Client: A methionine on the target's surface lies against both helices of the starting binder. What protein does it belong to?

Consultant: A bacterial CBS domain-containing protein, here paired with a 69-residue minibinder. All structures and effects on binding are computed, not measured.

Client: These are the sequences.

Target: MELKDITKEAVTISEYATLAEAIDMMLTAHTNTLLVTDENGILVGEVSVSDLFDGIMPRNIDGDNALAFMESEAAFAEAVHAAHDTAVSDFMSCDFDSVHPNSSLMEVASIAIAHNRGRIPVVDHEDKPIGMISRQGLKHILGRFLHQK

Starting binder: HRRYRSAAEAARERAAIIARVKRLIAQYKRENERLSPDERRRRRRRFRRIIRALLREWLSILFGVDDDD

In silico complex, binder last:
């Protein structure tokens, strides 16, 4: 098993794109994770659906507005609309480690364990994204070591 | 060890989160009345953090989102 066998195609978005564009990209590409690039195509972050939730939630949340949000589809829709122009750079996750296509399976596993990461970006030597390893890919690594002699 | 949720399990988990939020609001309002300004600010920050985490969990259940692609 080589790393390429468990590497999925990366879906990328600009750090200057909006929350609305990130949602549309996730829907169009059928993915829950986007890799965020700067103007030179260099990986600078990632956006998951949990990150979208953080961008959408009221900044001054209290108990009463949280209940209104949870009990009203209209309140949720209004929050999404109000946040739609928010730049991806404002809510993306920047705490990540990446790997290269020639990284060992052990190096990938070490990063996943050390950082409790469910997804790991794969980048070239210029830190431009070329793929991503998902939790399914990480399970395959563990299965390889279990059955390998 | 996580398993896939049924629709009934997801609805129960969401309802449990709403019930917990309601209890936390009631508790927060009762306790907050007797605090100093500094204690109120610290309690408010902690309360908001907890509420935000519960809302994030509720949204994740509602939309069926996990980190598995």
């Amino acid at each position: 098993m080589e790393l390429k066998d468990i590497t999925k195609e990366a879906v990328t978005i600009s750090e200057y794109a909006t929350l609305a564009e990130a949602i549309d990209m996730m829907l169009t590409a059928h993915t829950n994770t986007l890799l965020v690039t700067d103007e030179n195509g260099i990986l600078v972050g990632e956006v998951s659906v949990s990150d979208l939730f953080d961008g959408i939630m009221p900044r001054n949340i209290d108990g009463d507005n949280a209940l209104a949000f949870m009990e009203s589809e209209a309140a949720f829709a209004e929050a999404v609309h109000a946040a739609h122009d928010t730049a991806v750079s404002d809510f993306m996750s920047c705490d990540f480690d990446s790997v290269h296509p020639n990284s060992s399976l052990m190096e990938v596993a070490s990063i996943a364990i050390a950082h409790n990461r469910g997804r790991i970006p794969v980048v070239d030597h210029e830190d431009k994204p070329i793929g991503m390893i998902s939790r399914q890919g990480l399970k395959h690594i563990l299965g390889r070591f279990l059955h390998q002699k | 060890h996580r398993r896939y949720r049924s629709a009934a399990e997801a609805a129960r988990e969401r309802a449990a989160i709403i019930a917990r939020v309601k209890r936390l609001i009631a508790q927060y309002k009762r306790e907050n009345e007797r605090l100093s300004p500094d204690e109120r600010r610290r309690r408010r920050r902690r309360f908001r953090r907890i509420i935000r985490a519960l809302l994030r969990e509720w949204l994740s259940i509602l939309f069926g989102v996990d980190d598995d692609d």

How do they meet?

Consultant: That methionine is the target's M70. The binder's first helix lies along it and L67, while the second covers the target's F53, M57, I61, F69, M70 and F76. An acidic binder tail reaches the target's R119 and R135.

Client: What happens with I to T at position 25 and K to R at position 29?

Consultant: Predicted binding is stronger. On the first helix, the smaller T25 gives up the target's L67 but still touches G63. R29 forms a salt bridge with the target's D64, which lysine only grazed. That charge pair may explain the gain, though neither substitution appears alone. This variant becomes the running best.

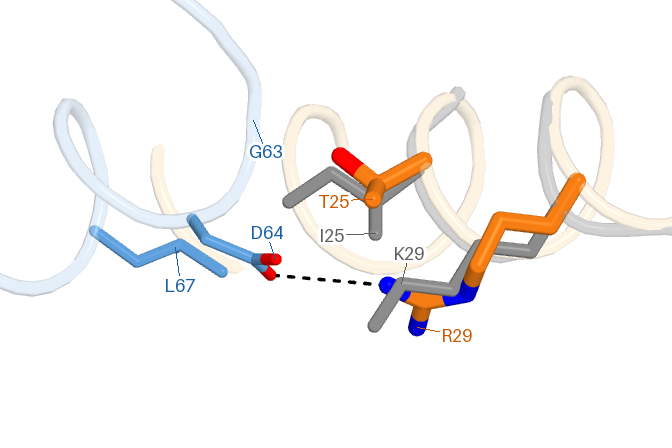
I to T at position 25 and K to R at position 29 near target G63, D64 and L67, with old side chains gray, new ones orange and target residues blue. Dashes in these pictures mark polar contacts in a single prediction; the text goes by what most predictions agree on, which may be fewer bonds.

Client: And I to Y at position 18 with R to M at position 56?

Consultant: The variant scores about level with the running best, which stays. Y18 keeps the target's M70, reaches L67 and hydrogen-bonds to E71. On the second helix, M56 trades a salt bridge with the target's D54 for packing against S50 and F53. Gains and losses may cancel.

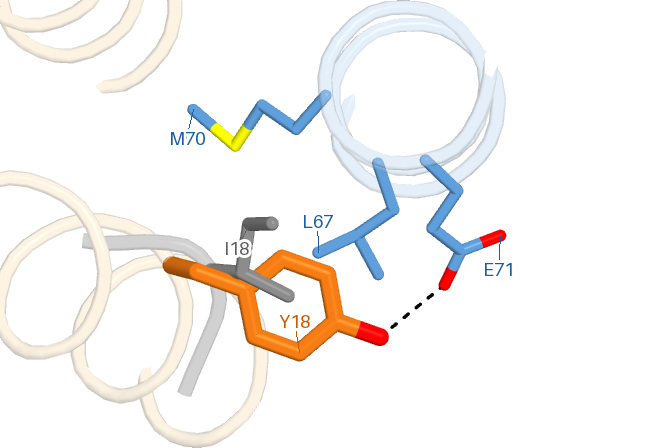
I to Y at position 18, beside target L67, M70 and E71.

Client: What about R to S at position 52 and F to Y at position 63?

Consultant: Predicted affinity falls sharply. The binder's R52 paired with the target's D54, hydrogen-bonded to backbone at D54 and P58, and lay across M57 and I61. Serine is too short for that and merely brushes I61. Y63 keeps the target's F53 and F76, but brings a hydroxyl to an oily patch. Either could hurt.

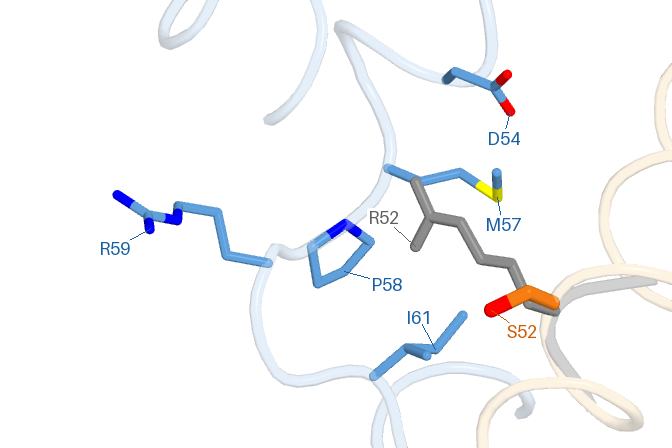
R to S at position 52, with target D54, M57, P58, R59 and I61.

Client: How about L to E at position 55, R to V at position 56 and L to M at position 59?

Consultant: That variant scores far below the running best, and no reliable bound arrangement emerges. The binder's L55 and L59 covered a hydrophobic patch including the target's M57 and F69, and R56 paired with D54. Burying glutamate there is probably costly, but the new contacts are unknown.

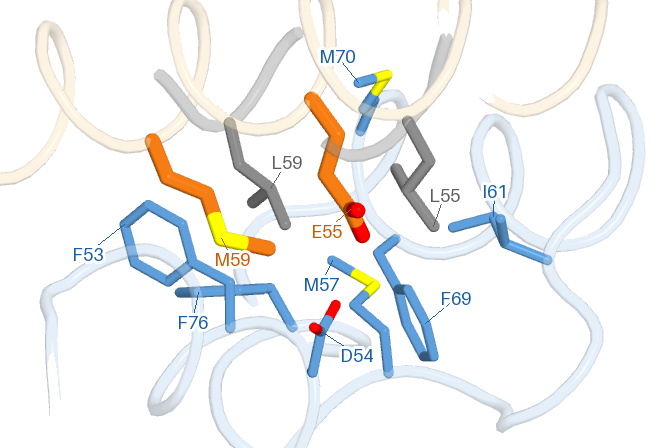
L to E at position 55 and L to M at position 59, near target F53, M57, F69 and M70.

Client: Take R to Q at position 48, W to F at position 58 and S to F at position 60.

Consultant: They outperform the running best in silico and are all carried forward. Serine hardly reached the target's F53, whereas F60 rests against V49, S50 and F53, plausibly shielding nonpolar surface from water. Q48 keeps the target's I61 and adds a hydrogen bond to N60, while F58 retains tryptophan's contact with M70. Their individual shares are unknown.

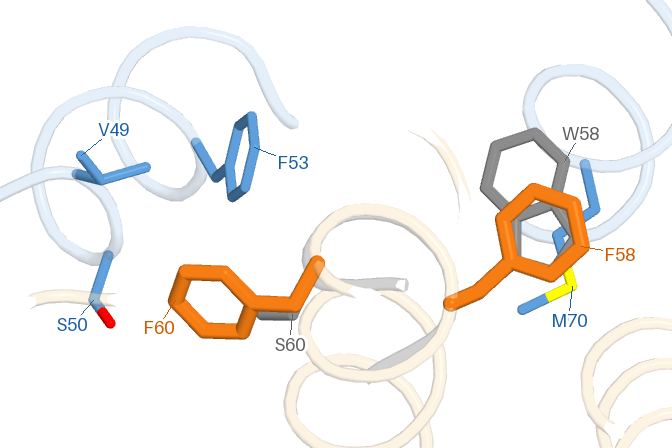
S to F at position 60 and W to F at position 58, with target V49, S50, F53 and M70.

Client: What comes of L to F at position 55, F to H at position 58 and L to F at position 59?

Consultant: The calculation strongly disfavors them and cannot place the binder with confidence. The binder's leucines fitted against target residues including F53, M57 and F69, and F58 lay on M70. Rings may crowd the leucine sites, and histidine is a more polar neighbor for methionine.

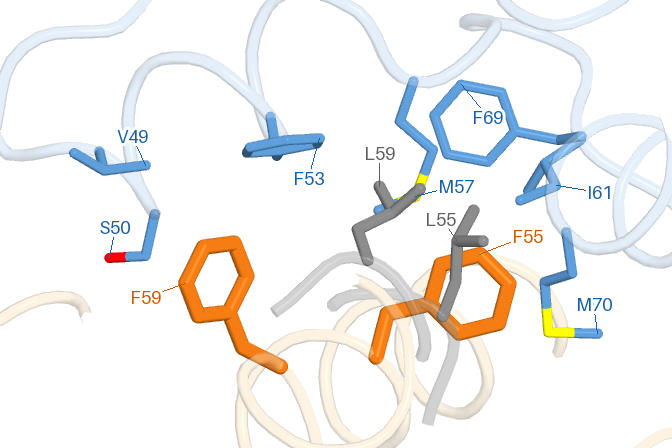
L to F at positions 55 and 59, near target F53, M57, F69 and M70.

Client: And L to N at position 59 with F to Y at position 63?

Consultant: Predicted binding is much weaker. Both binder positions touched the target's F53 and F76, and both now lose F76. An amide and a hydroxyl likely suit these rings poorly, since neither replaces the hydrogen bonds it would make with water.

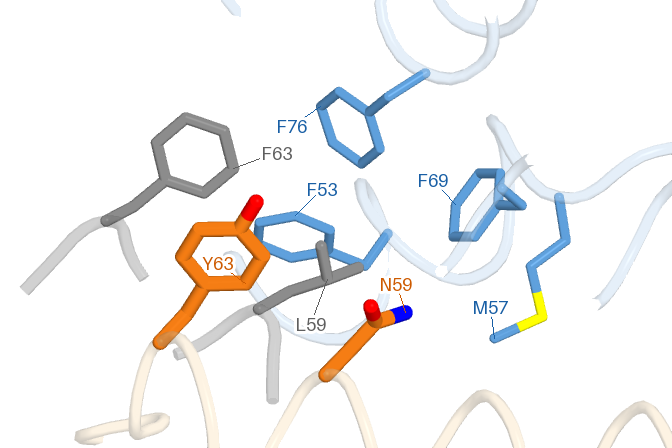
L to N at position 59 and F to Y at position 63, with target F53, M57, F69 and F76.

Client: How does F to S at position 47 fare alongside F to Y at position 60?

Consultant: The pair underperforms the running best in silico. S47 loses a faint contact with the target's D62 and G63. Y60 keeps the target's S50 and F53 but leaves V49, and the binder's D67 loses backbone hydrogen bonds to V49 and S50. The hydroxyl may shift the ring, or removing F47 may loosen the binder's fold.

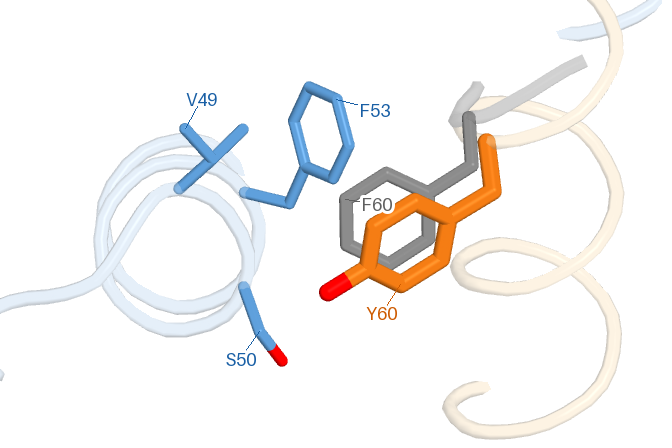
F to Y at position 60, beside target V49, S50 and F53.

Client: What of I to F at position 18, Q to N at position 48 and F to M at position 58?

Consultant: Predicted affinity falls a long way. The shorter N48 loses the hydrogen bond to the target's N60 and only skims I61. Yet F18 extends from the target's M70 to L67 and E71, and M58 still touches M70, so the contacts don't explain a drop this large.

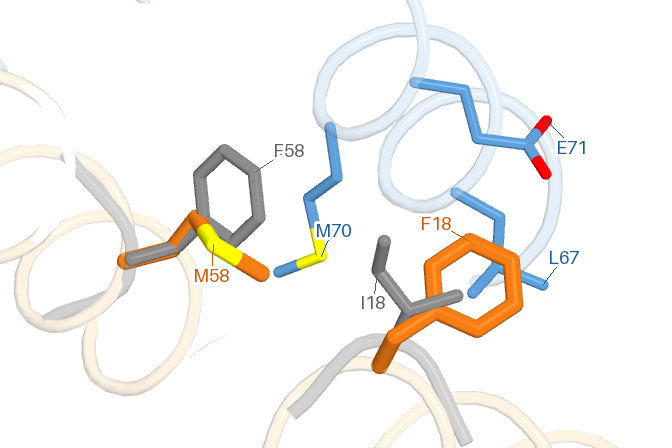
I to F at position 18 and F to M at position 58, near target L67, M70 and E71.

Client: And A to P at position 7 with R to L at position 43?

Consultant: Predicted binding is essentially unchanged, so neither is kept. These positions, one on each binder helix, have no lasting contact with the target before or after.

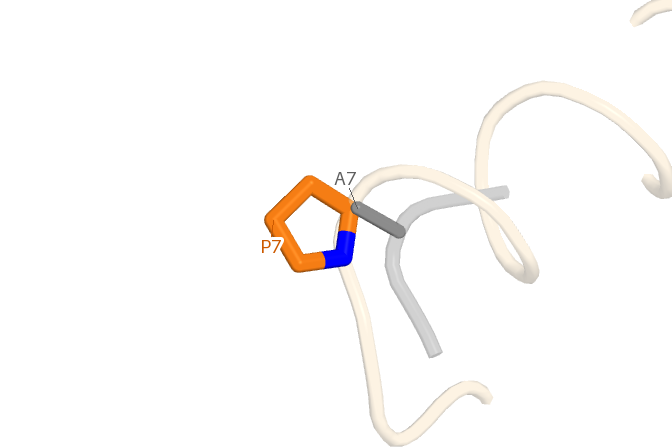
A to P at position 7, with no target residue near enough to draw.

Client: What do R to Q at position 44 and F to W at position 60 do?

Consultant: They score below the running best. The binder's R44 hydrogen-bonded to the target's N60, and glutamine loses that link. W60 leaves the target's V49 and S50 and only grazes F53. Despite its size it covers less, perhaps because the double ring cannot settle where phenylalanine did.

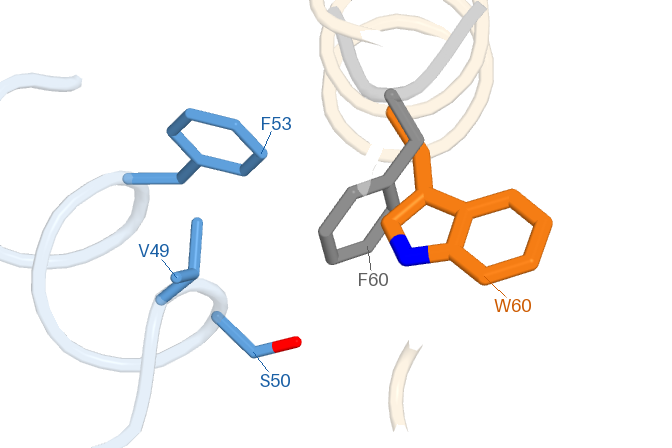
F to W at position 60, with target V49, S50 and F53.

Client: Suppose we take K to R at position 22 and R to K at position 56.

Consultant: Predicted affinity holds about steady, and the running best stands. R22 preserves packing on the target's L67 and the salt bridge to E71. K56 still pairs with the target's D54 and hydrogen-bonds to S50. Either positive side chain seems to serve.

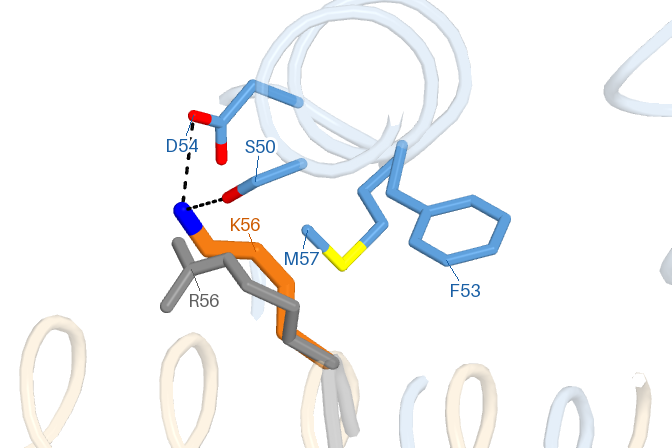
R to K at position 56, near target S50, F53, D54 and M57.

Client: What about T to Q at position 25, L to I at position 55 and F to I at position 60?

Consultant: This variant is disfavored by the calculation. Q25 adds a hydrogen bond to the target's G63 backbone, and I55 keeps leucine's partners while reaching I61. But I60 retains only the target's F53, and the binder's Q48 loses N60 and I61. The lost coverage may outweigh the additions.

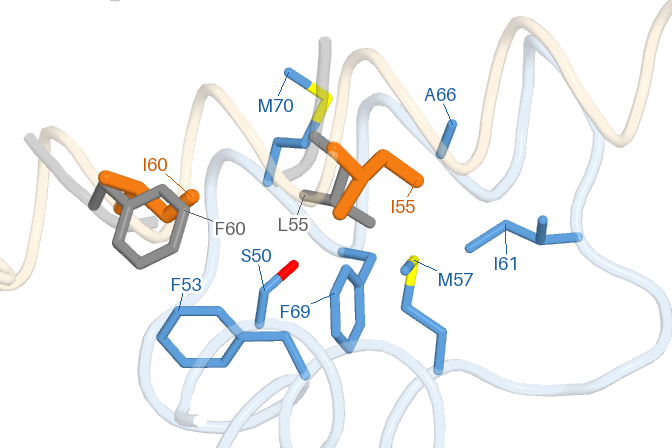
L to I at position 55 and F to I at position 60, with target S50, F53, M57, F69 and M70.

Client: And R to F at position 52, L to Y at position 54 and F to I at position 63?

Consultant: Predicted binding is weaker. F52 still lies on the target's M57 and I61, but cannot replace arginine's salt bridge to D54 or hydrogen bond to the P58 backbone. I63 loses the target's F76, while Y54, like leucine, scarcely meets M70. Positions 52 and 63 are the likelier causes.

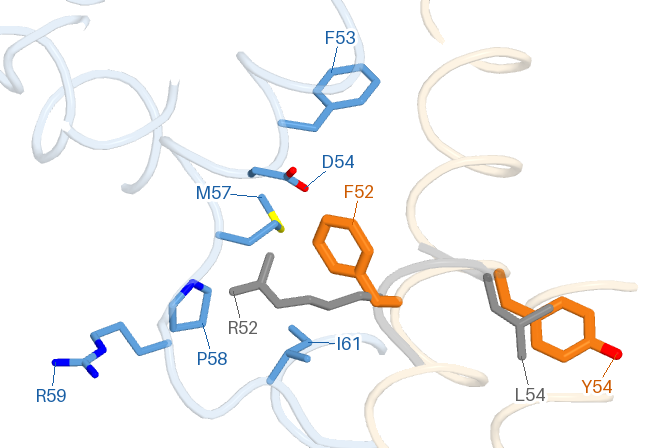
R to F at position 52 and L to Y at position 54, near target D54, M57, P58 and I61.

Client: How do L to M at position 54 and F to G at position 60 compare?

Consultant: They underperform the running best in silico. M54 stays at the fringe of the target's M70. Glycine, with no side chain, vacates the target's V49 and S50 and hardly reaches F53; it also tends to destabilize helices. Position 60 probably drives the loss.

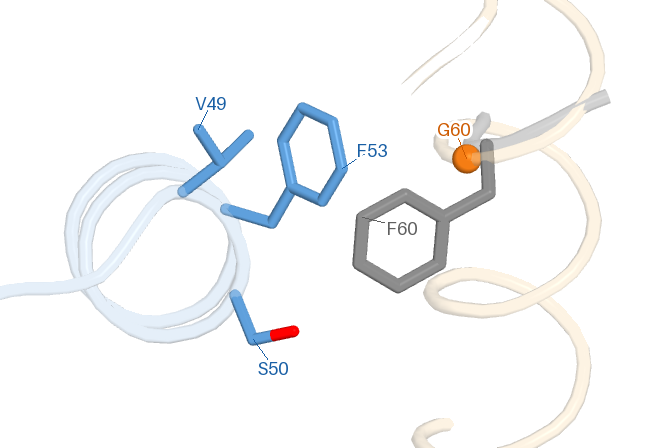
F to G at position 60, beside target V49, S50 and F53.

Client: What happens with K to E at position 22 and D to E at position 69?

Consultant: Predicted affinity falls. E22 still touches the target's L67, but puts a negative charge beside E71, where lysine made a salt bridge. In the binder's tail, the longer E69 exchanges hydrogen bonds with the target's T31 and N32 for a backbone hydrogen bond to R119. Repulsion and a displaced tail could both contribute.

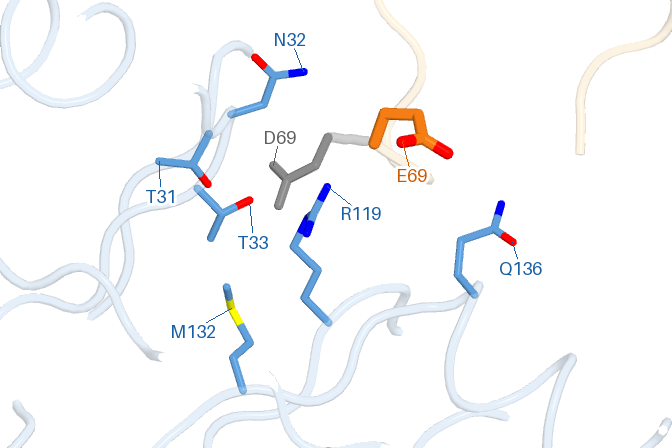
D to E at position 69, near target T31, N32 and R119.

Client: And R to L at position 5 with L to Y at position 62?

Consultant: The variant scores above the running best and replaces it. Leucine at 62 had no stable target contact, whereas Y62 reaches from the second helix to lie against the target's E73 and hydrogen-bond to it. Position 5 stays clear of the target, so tyrosine is the likelier source, though it is not isolated. The gain comes despite the binder's Q48 losing its hydrogen bond to N60.

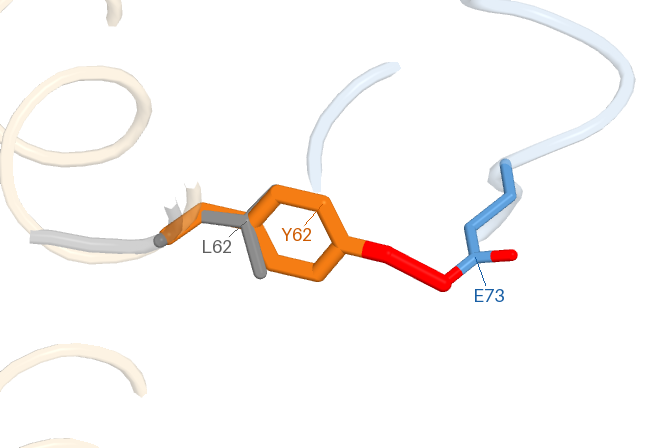
L to Y at position 62, beside target E73.

Client: Which design is best overall?

Consultant: That last variant, which scores far above the start and has a confidently predicted interface. Its new residues are L5, T25, R29, Q48, F58, F60 and Y62.

Final binder: HRRYLSAAEAARERAAIIARVKRLTAQYRRENERLSPDERRRRRRRFQRIIRALLREFLFIYFGVDDDD

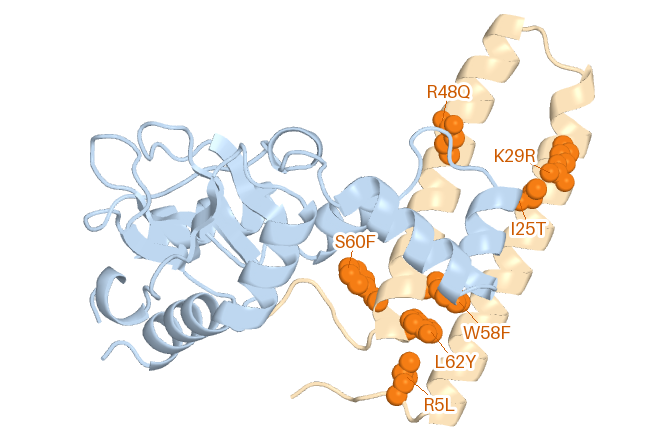
The final complex, with target pale blue, binder pale orange and side chains that differ from the start as orange spheres.

Client: So what does this target want from a binder?

Consultant: The predictions favor a closely fitted hydrophobic center, though the substitutions came in groups, so each preference is an inference. Binder L55 covers the target's M57, A66, F69 and M70, while L59 and F63 cover F53 and F76. Binder I18, V21 and F58 gather around M70. At position 60, phenylalanine spans the target's V49, S50 and F53 more fully than any alternative tried.

Around that center, they favor positive side chains at binder positions 22 and 29, facing the target's E71 and D64, and arginine at 52, lying across M57 and I61 to reach the P58 backbone. Position 56 takes arginine or lysine opposite D54, though methionine appears tolerated. Tyrosine at 62 suits the target's E73, and the aspartate tail complements K8, T31, N32 and R135.

The calculation disfavors variants with polar side chains at 55, 59 or 63, rings at both 55 and 59, no arginine at 52, or a negative charge facing the target's E71.